The target was a bacterial VPLPA-CTERM sorting domain-containing protein, with the sequence: MTRSIKIAALSAVAMLSFSTVSQAAIVELATNGGFETGDFSGWTQFPGSAGPAGQTIVSTNPSSGNFAARLTETAPAANIIKQANLAPGLWTAGQEITISFDYRGTAAAGGVLFAELFSEIDGGGTSSSVILGGGPLFPNADPNVWQTATFTGFAGPDTSGGITLQLNASCAPIAGCNADYFIDNVSITADIVPIPAAVWLFGSALGLMGWTRRRKAS

The starting design was a 70-residue minibinder: MTREEAIKKFVENVKEVAKEMKERGFDNPEEIAASAFALQIATFMQNTGDPPEEFEELYEEFRKDFLGEQ

This is the structural model for those sequences.
Amino acid sequence: MTRSIKIAALSAVAMLSFSTVSQAAIVELATNGGFETGDFSGWTQFPGSAGPAGQTIVSTNPSSGNFAARLTETAPAANIIKQANLAPGLWTAGQEITISFDYRGTAAAGGVLFAELFSEIDGGGTSSSVILGGGPLFPNADPNVWQTATFTGFAGPDTSGGITLQLNASCAPIAGCNADYFIDNVSITADIVPIPAAVWLFGSALGLMGWTRRRKAS
Amino acid sequence: MTREEAIKKFVENVKEVAKEMKERGFDNPEEIAASAFALQIATFMQNTGDPPEEFEELYEEFRKDFLGEQ
């Protein structure tokens, strides 16, 4: 009767397989963060004053791979690309988020790049809005030299609409303003456990209370 | 909200961003003023849907006050 022990060992292997499937892991949430598709697939675009011509994919001097994004703004407007509404319903309030990207270019006469992290509320509005680094990101004096920005962000109190990274090249109303930024290797990582499809249907039935009464004009 | 209310909130938000930049160690007042104003342009346009016809005048008033110029 020595074969009964081998049946018990097979059952233990099956249970270990379930354990490893449910284990949380660091997940890359950005889509096409390196722009290697050769376009803005995975990005939400709000073109600035030059329209689509102010948001281009370039092959000259990328930080890595074959391509980088270029955002150009010279008038009092904002030129925006977003990784929008990431992982709705999967965040825990206060959860750490690691954001990084490479940038280079020219900032003159009030030209700037801002990186912002939003916690979005399902149905509209935000529960958190953070300027990553507390101010603008200025490039190296040599416009061909890449710099890496790395930030620790945090999920806000309501992330039912997901997390958004916004990159904004903008100008103050100053003569000669130029915000000419190249962006590459955008990464947004967190310890996210995907919810199985059946649980999604159950979770949506509970509804989320959009309690923003305590949130004043930010 | 009315356009006047949106402009007042815009100016308040610009001042808050400028204060945060100073607290974070940014030390060029002209860069702080321009950067804070540029950041809030996107918020204003998203809130109102309108182009910022007054931004040159608003900027010059804010800049002069922020730099202590008369």
């Amino acid at each position: 009767m020595t074969r009964s022990i081998k049946i018990a060992a097979l059952s233990a292997v099956a249970m270990l397989s379930f354990s490893t499937v449910s284990q949380a892991a660091i997940v890359e949430l950005a889509t096409n963060g390196g722009f290697e598709t050769g376009d803005f697939s995975g990005w939400t675009q709000f073109p600035g004053s030059a329209g689509p011509a102010g948001q281009t994919i370039v092959s000259t001097n990328p930080s890595s791979g074959n391509f980088a994004a270029r955002l150009t703004e010279t008038a009092p407007a904002a030129n925006i690309i977003k990784q929008a509404n990431l992982a709705p319903g999967l965040w825990t309030a206060g959860q750490e988020i690691t954001i990084s990207f490479d940038y280079r270019g020219t900032a003159a006469a009030g030209g700037v790049l801002f990186a912002e992290l939003f916690s979005e509320i399902d149905g509209g509005g935000t529960s958190s809005s953070v300027i990553l680094g507390g101010g603008p990101l200025f490039p190296n004096a040599d416009p061909n030299v890449w710099q890496t920005a790395t930030f620790t962000g945090f999920a806000g109190p309501d992330t039912s609409g997901g997390i958004t990274l916004q990159l904004n090249a903008s100008c103050a109303p100053i003569a000669g303003c130029n915000a000419d930024y190249f962006i590459d290797n955008v990464s947004i990582t967190a310890d996210i456990v995907p919810i199985p499809a059946a649980v999604w249907l159950f979770g949506s039935a509970l509804g989320l209370m959009g309690w923003t009464r305590r949130r004043k004009a930010s | 909200m009315t356009r006047e209310e949106a402009i007042k909130k815009f100016v308040e938000n610009v001042k808050e961003v400028a204060k945060e930049m100073k607290e974070r160690g940014f030390d060029n007042p002209e860069e702080i003023a321009a950067s804070a104003f540029a950041l809030q342009i996107a918020t204003f346009m998203q809130n109102t849907g309108d182009p910022p016809e007054e931004f040159e005048e608003l900027y010059e008033e804010f800049r002069k006050d922020f730099l202590g110029e008369q």

The site combined a strand surface of the target, including A78, F114, I131 and S170, with loops bearing P76, G134 to F138 and A172 to I174. The binder's second helix lay across it, while the first helix met the region from I131 to P136 and the third reached P173 and I174. Every structure and binding effect described here was computed, and none was measured.

## Variant 1: position 20

With E20->S in the first helix, the design was predicted to bind about as well as before. The glutamate had only grazed target I131 and G134, and serine made no lasting contact. Binder V17 also lost touch with I131, at no apparent cost. The starting sequence remained the working design.

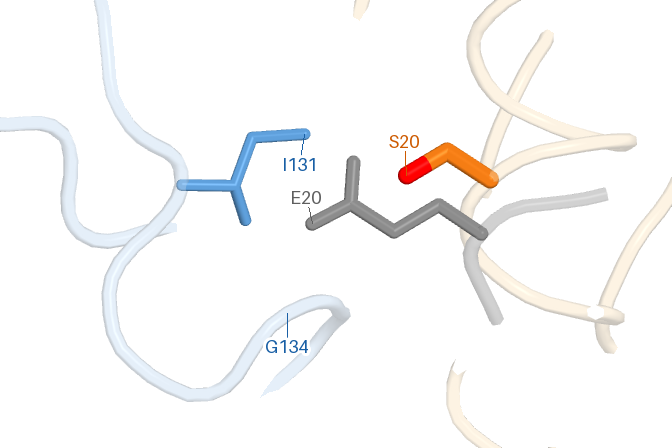
E20->S near target I131 and G134, with the old side chain in gray, the new one in orange and target residues in blue. Throughout, dashed lines are the polar contacts of just the one model drawn; some don't hold up in repeat predictions, and the text doesn't count them.

## Variant 2: positions 9, 42 and 56

Combining K9->M, A42->N and E56->Q gave worse predicted binding, and the mutations were dropped. Position 9 stayed off the target, and position 56 still only brushed target P173. In the second helix, asparagine extended alanine's contact with target A78 to I80. A larger polar group may have suited this nonpolar spot poorly, though its effect was not isolated.

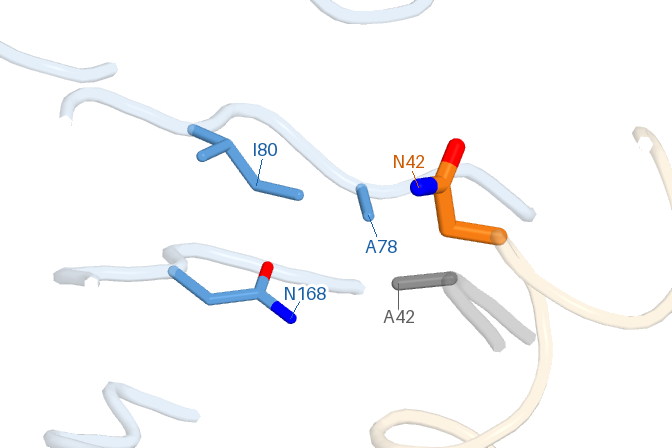
A42->N beside target A78, I80 and N168.

## Variant 3: position 21

M21->L was predicted to bind worse and was not kept. Both side chains rested on target P136 from the first helix. Binder Q46 gained a hydrogen bond to target K82, while binder V17 lost I131. Branched leucine may have seated the helix differently from flexible methionine.

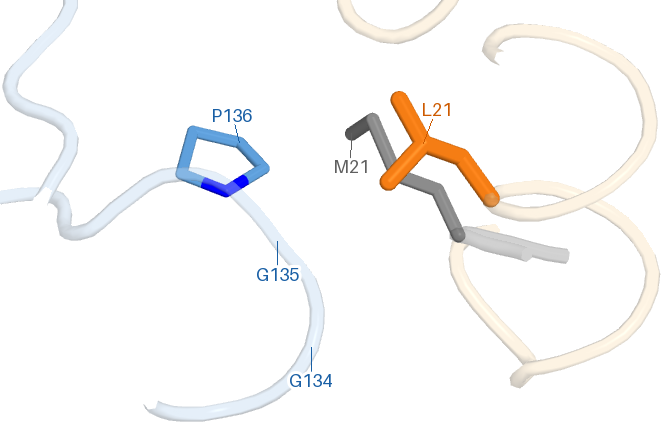
M21->L beside target G134, G135 and P136.

## Variant 4: position 9

Predicted binding was essentially unchanged by K9->Y. Neither residue made steady contact with the target from this part of the first helix, so the aromatic ring had little to contribute. Lysine was retained.

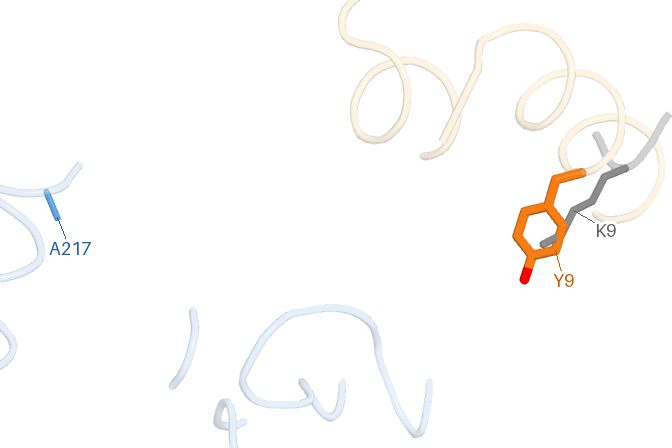
K9->Y, shown with target A217.

## Variant 5: position 42

A42->G was predicted to bind better and became the working design. Alanine had pressed against target A78, whereas glycine touched it only lightly. Glycine usually destabilizes a helix, but removing the methyl group may have let the second helix settle more comfortably against the strands.

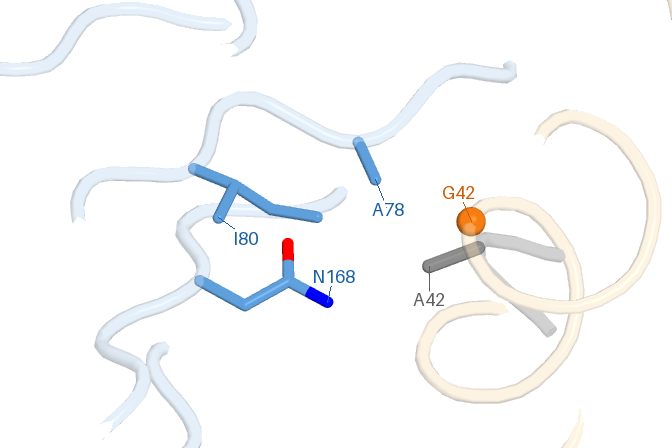
A42->G facing target A78, I80 and N168.

## Variant 6: positions 35, 39 and 59

The variant carrying S35->A, L39->F and Y59->F was predicted to bind far worse and was discarded. Alanine kept serine's contacts with target F114 and P136. F39 added target E116 to leucine's F114 and I131, and F59 added A172 to tyrosine's P173 and I174. These preserved or broadened contacts did not explain the decline.

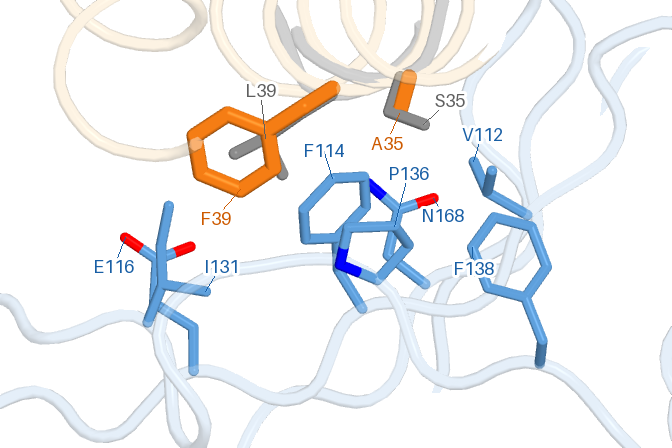
L39->F and S35->A among target residues including F114, E116, I131 and P136.

## Variant 7: positions 17, 31 and 39

Together, V17->T, E31->L and L39->Y made predicted binding much worse, so the working design stood. Threonine loosened valine's hydrophobic contact with target I131, while leucine still met target F138, as glutamate had. Tyrosine kept F114 and I131 and hydrogen-bonded to target E116, and binder Q46 engaged target I80 and K82. The new bonds did not offset the cost, which could not be assigned to one mutation.

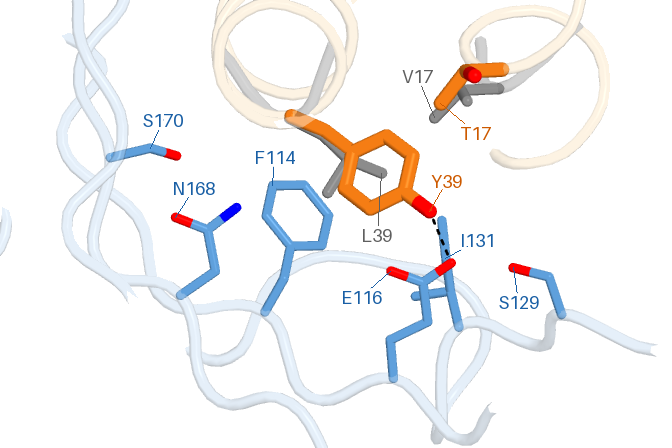
L39->Y and V17->T near target F114, E116 and I131.

## Variant 8: positions 31, 38 and 39

E31->Y, A38->V and L39->Y, all in the second helix, were predicted to bind far worse and were rejected. No reliable placement of the binder emerged. The original residues had met target F138, S170 to A172, and F114 and I131, respectively. Enlarging all three may have crowded this face.

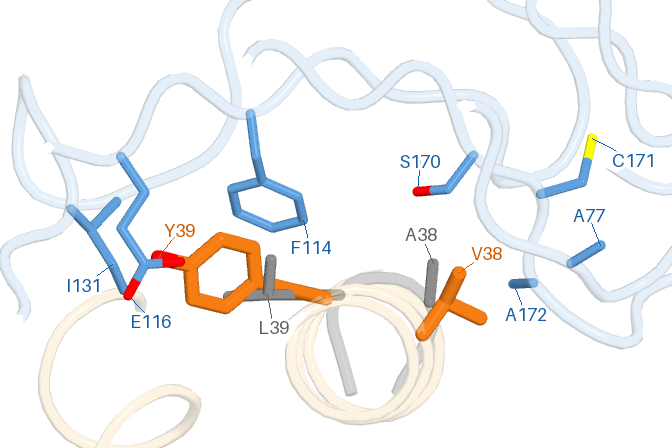
A38->V and L39->Y with target residues including F114, I131 and S170 to A172.

## Variant 9: positions 20, 55 and 59

With E20->I, F55->P and Y59->F, the design was predicted to bind better, and all three were carried forward. Isoleucine turned a glancing contact with target G134 into firm packing. In the third helix, P55 nestled against target P76 and P173, where phenylalanine had only skimmed P173, and F59 kept P173 and I174. Binder Q46 also met target I80 and hydrogen-bonded to K82 and Q166. A closer nonpolar fit against the loops plausibly helped, but the credit belonged to the set.

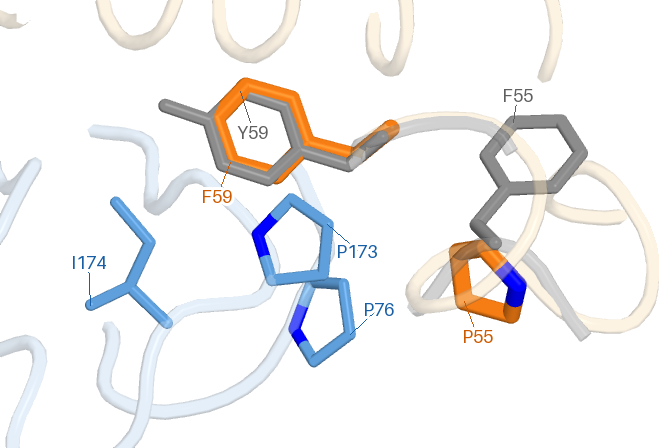
Y59->F and F55->P beside target P76, P173 and I174.

## Variant 10: positions 42, 55 and 59

The reversions G42->A, P55->F and F59->Y led to far worse predicted binding and were not adopted. The complex could no longer be modelled with confidence. G42 had lain lightly over target A78, I80 and N168, with P55 and F59 around P173. The result supported these three residues as a group and suggested that I20 was insufficient without them.

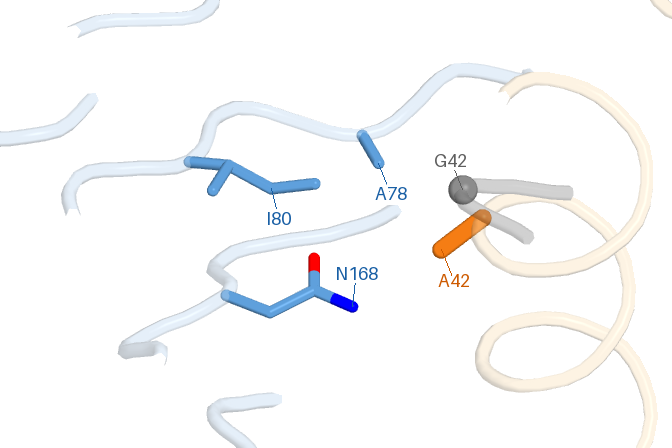
G42->A opposite target A78, I80 and N168.

## Variant 11: position 31

On its own, E31->Y was predicted to bind far worse, and glutamate stayed. It had lain against target F138, probably through its aliphatic stem, whereas tyrosine found no stable contact. An aromatic neighbour thus did not guarantee ring stacking. This mutation may also have contributed to the result of variant 8.

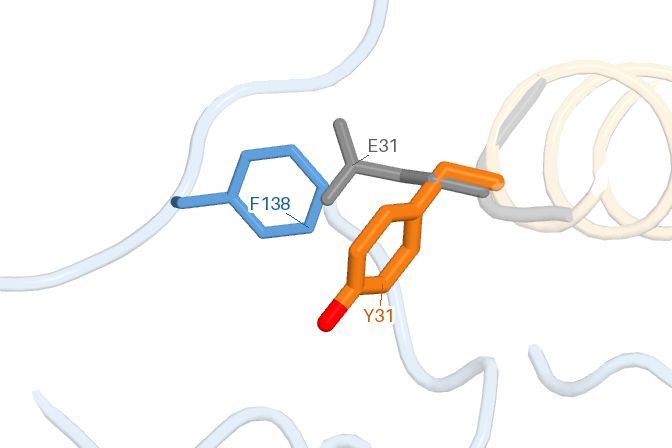
E31->Y near target F138.

## Variant 12: positions 26, 39 and 59

Predicted binding became much worse with F26->L, L39->Q and F59->Q, which were set aside. The binder's position was too uncertain to read new contacts. Its loop residue F26 had covered target G135 and P136, L39 had met F114 and I131, and F59 had met P173 and I174. Smaller or more polar replacements probably weakened this hydrophobic cover.

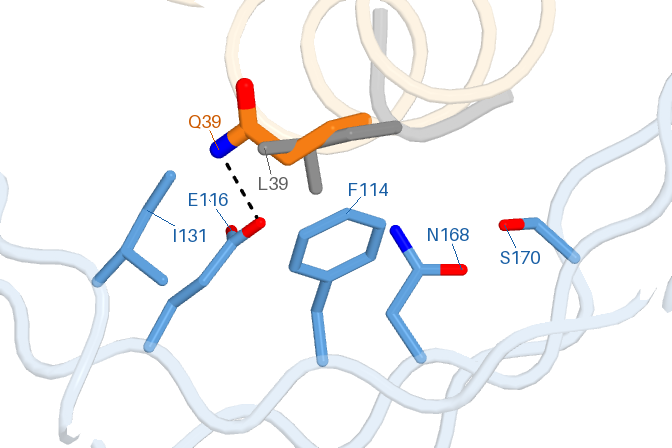
L39->Q near target F114, E116 and I131.

## Variant 13: position 39

L39->F alone was predicted to bind neither better nor worse, and leucine was kept. The ring preserved contact with target F114 and I131 and reached E116, and a backbone hydrogen bond formed with N168. Since F39 was tolerated here and F59 belonged to the working design, suspicion for variant 6 shifted toward S35->A, although the backgrounds differed.

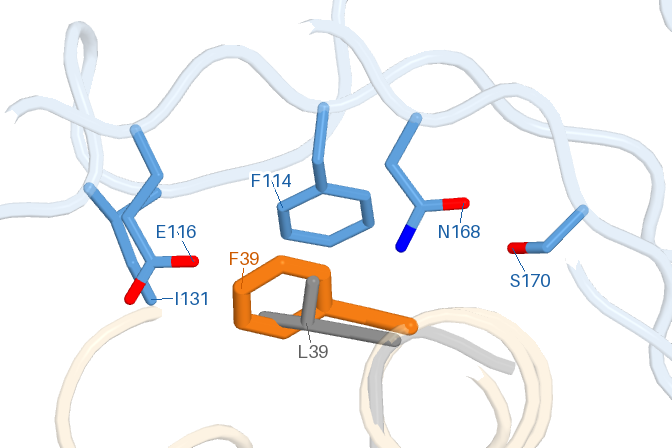
L39->F among target F114, E116, I131 and N168.

## Variant 14: position 38

A38->F was predicted to bind far worse and was abandoned. Alanine had fitted against target S170, C171 and A172, with a backbone hydrogen bond to S170. Phenylalanine yielded no dependable binding arrangement, most likely because the pocket had no room for a ring. The result with valine in variant 8 was consistent with this reading.

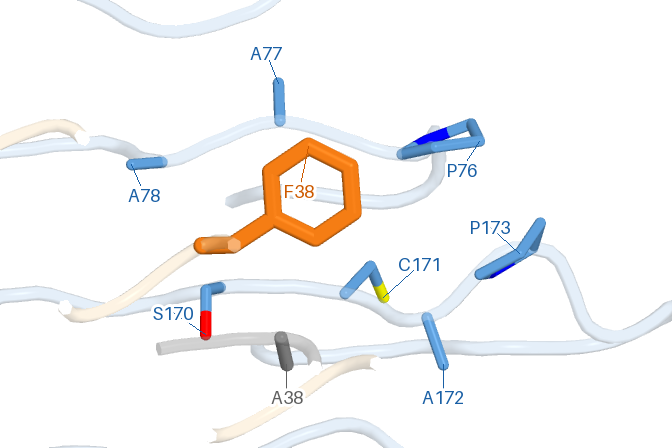
A38->F facing target residues including A77 and S170 to P173.

## Variant 15: position 23

E23->A left predicted binding about level and was not retained. Neither residue engaged the target from the first helix. The adjacent binder R24 gained a contact with target G133, without evident benefit.

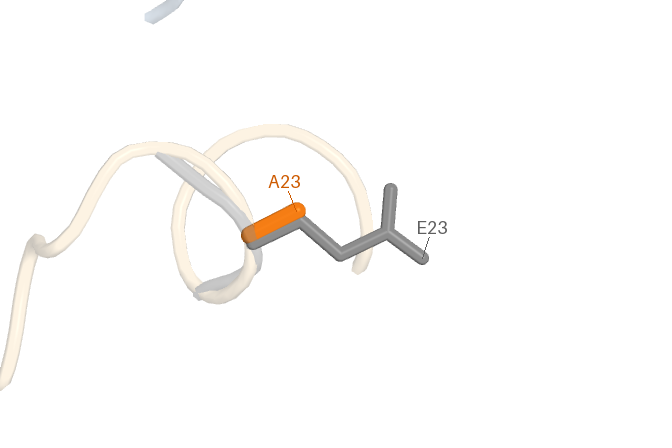
E23->A, with no target residue close enough to be drawn.

## Variant 16: positions 24, 39 and 43

A design with R24->A, L39->F and T43->K was predicted to bind much like the working design, which stayed in place. Alanine preserved arginine's contact with target G134, and F39 again reached E116. Unlike threonine, K43 engaged the target, forming a salt bridge with E116, but binder Q46 lost its hydrogen bond to target K82. The polar gain and loss may have cancelled.

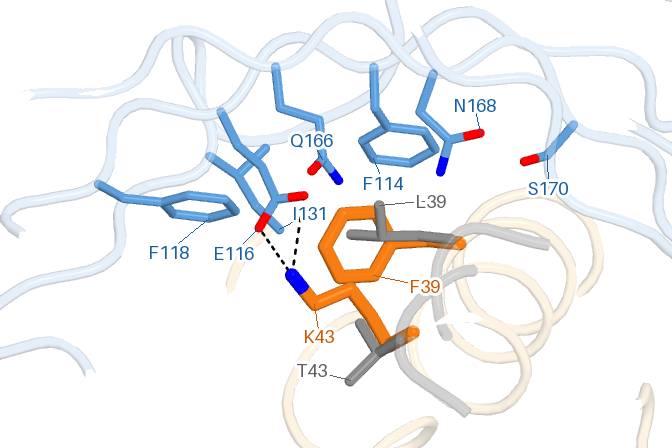
L39->F and T43->K near target F114, E116, F118 and I131.

## Variant 17: positions 31, 34 and 39

E31->D, A34->P and L39->I were together predicted to bind far worse and were not kept. The shorter aspartate lost target F138. Proline pressed on target G110 and I174, which alanine had only brushed, and isoleucine added G135 and P136 to leucine's contacts. Binder R24, T43 and Q46 gained interactions, but F26 lost target G135, and S35 lost F114 and P136. Proline may have distorted the second helix, though no mutation was isolated.

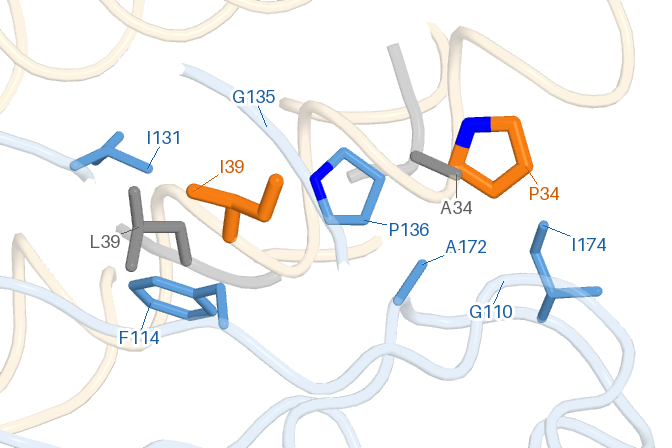
L39->I and A34->P with target residues including G110, F114, I131, P136 and I174.

## What the predictions favored

The best design was variant 9, carrying E20->I, A42->G, F55->P and Y59->F: MTREEAIKKFVENVKEVAKIMKERGFDNPEEIAASAFALQIGTFMQNTGDPPEEPEELFEEFRKDFLGEQ

It was predicted to bind far better than the starting design, with a confidently modelled interface.

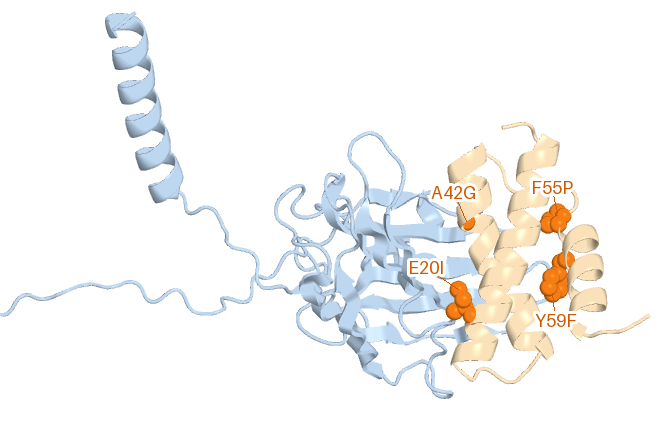
The final complex, with the target in pale blue, the binder in pale orange and side chains that differ from the start as orange spheres.

The predictions favored a central helix with small residues where it approached the target most closely: alanine at binder position 38, against S170 to A172, and glycine at 42, over A78. Position 39 suited leucine or phenylalanine against target F114 and I131. Glutamate was favored at 31, beside target F138, where every variant with a replacement was predicted to bind far worse. Binder S35 seemed worth preserving on indirect evidence, and Q46 supplied hydrogen bonds to target K82 and Q166.

Around this core, the favored design covered the target with nonpolar side chains. Binder V17, I20, M21 and F26 lay along target I131 to P136, with methionine preferred to leucine at 21. Binder F37, I41, M45, P55 and F59 covered target P76 to A78, P173 and I174.

The predictions argued against bulk at 38 and tyrosine at 31 and, less directly, against proline at 34 and polar residues at 39, 42 and 59. Mutations at the noncontacting positions 9 and 23 offered nothing, and additional hydrogen bonds or a salt bridge did not in themselves bring better predicted binding.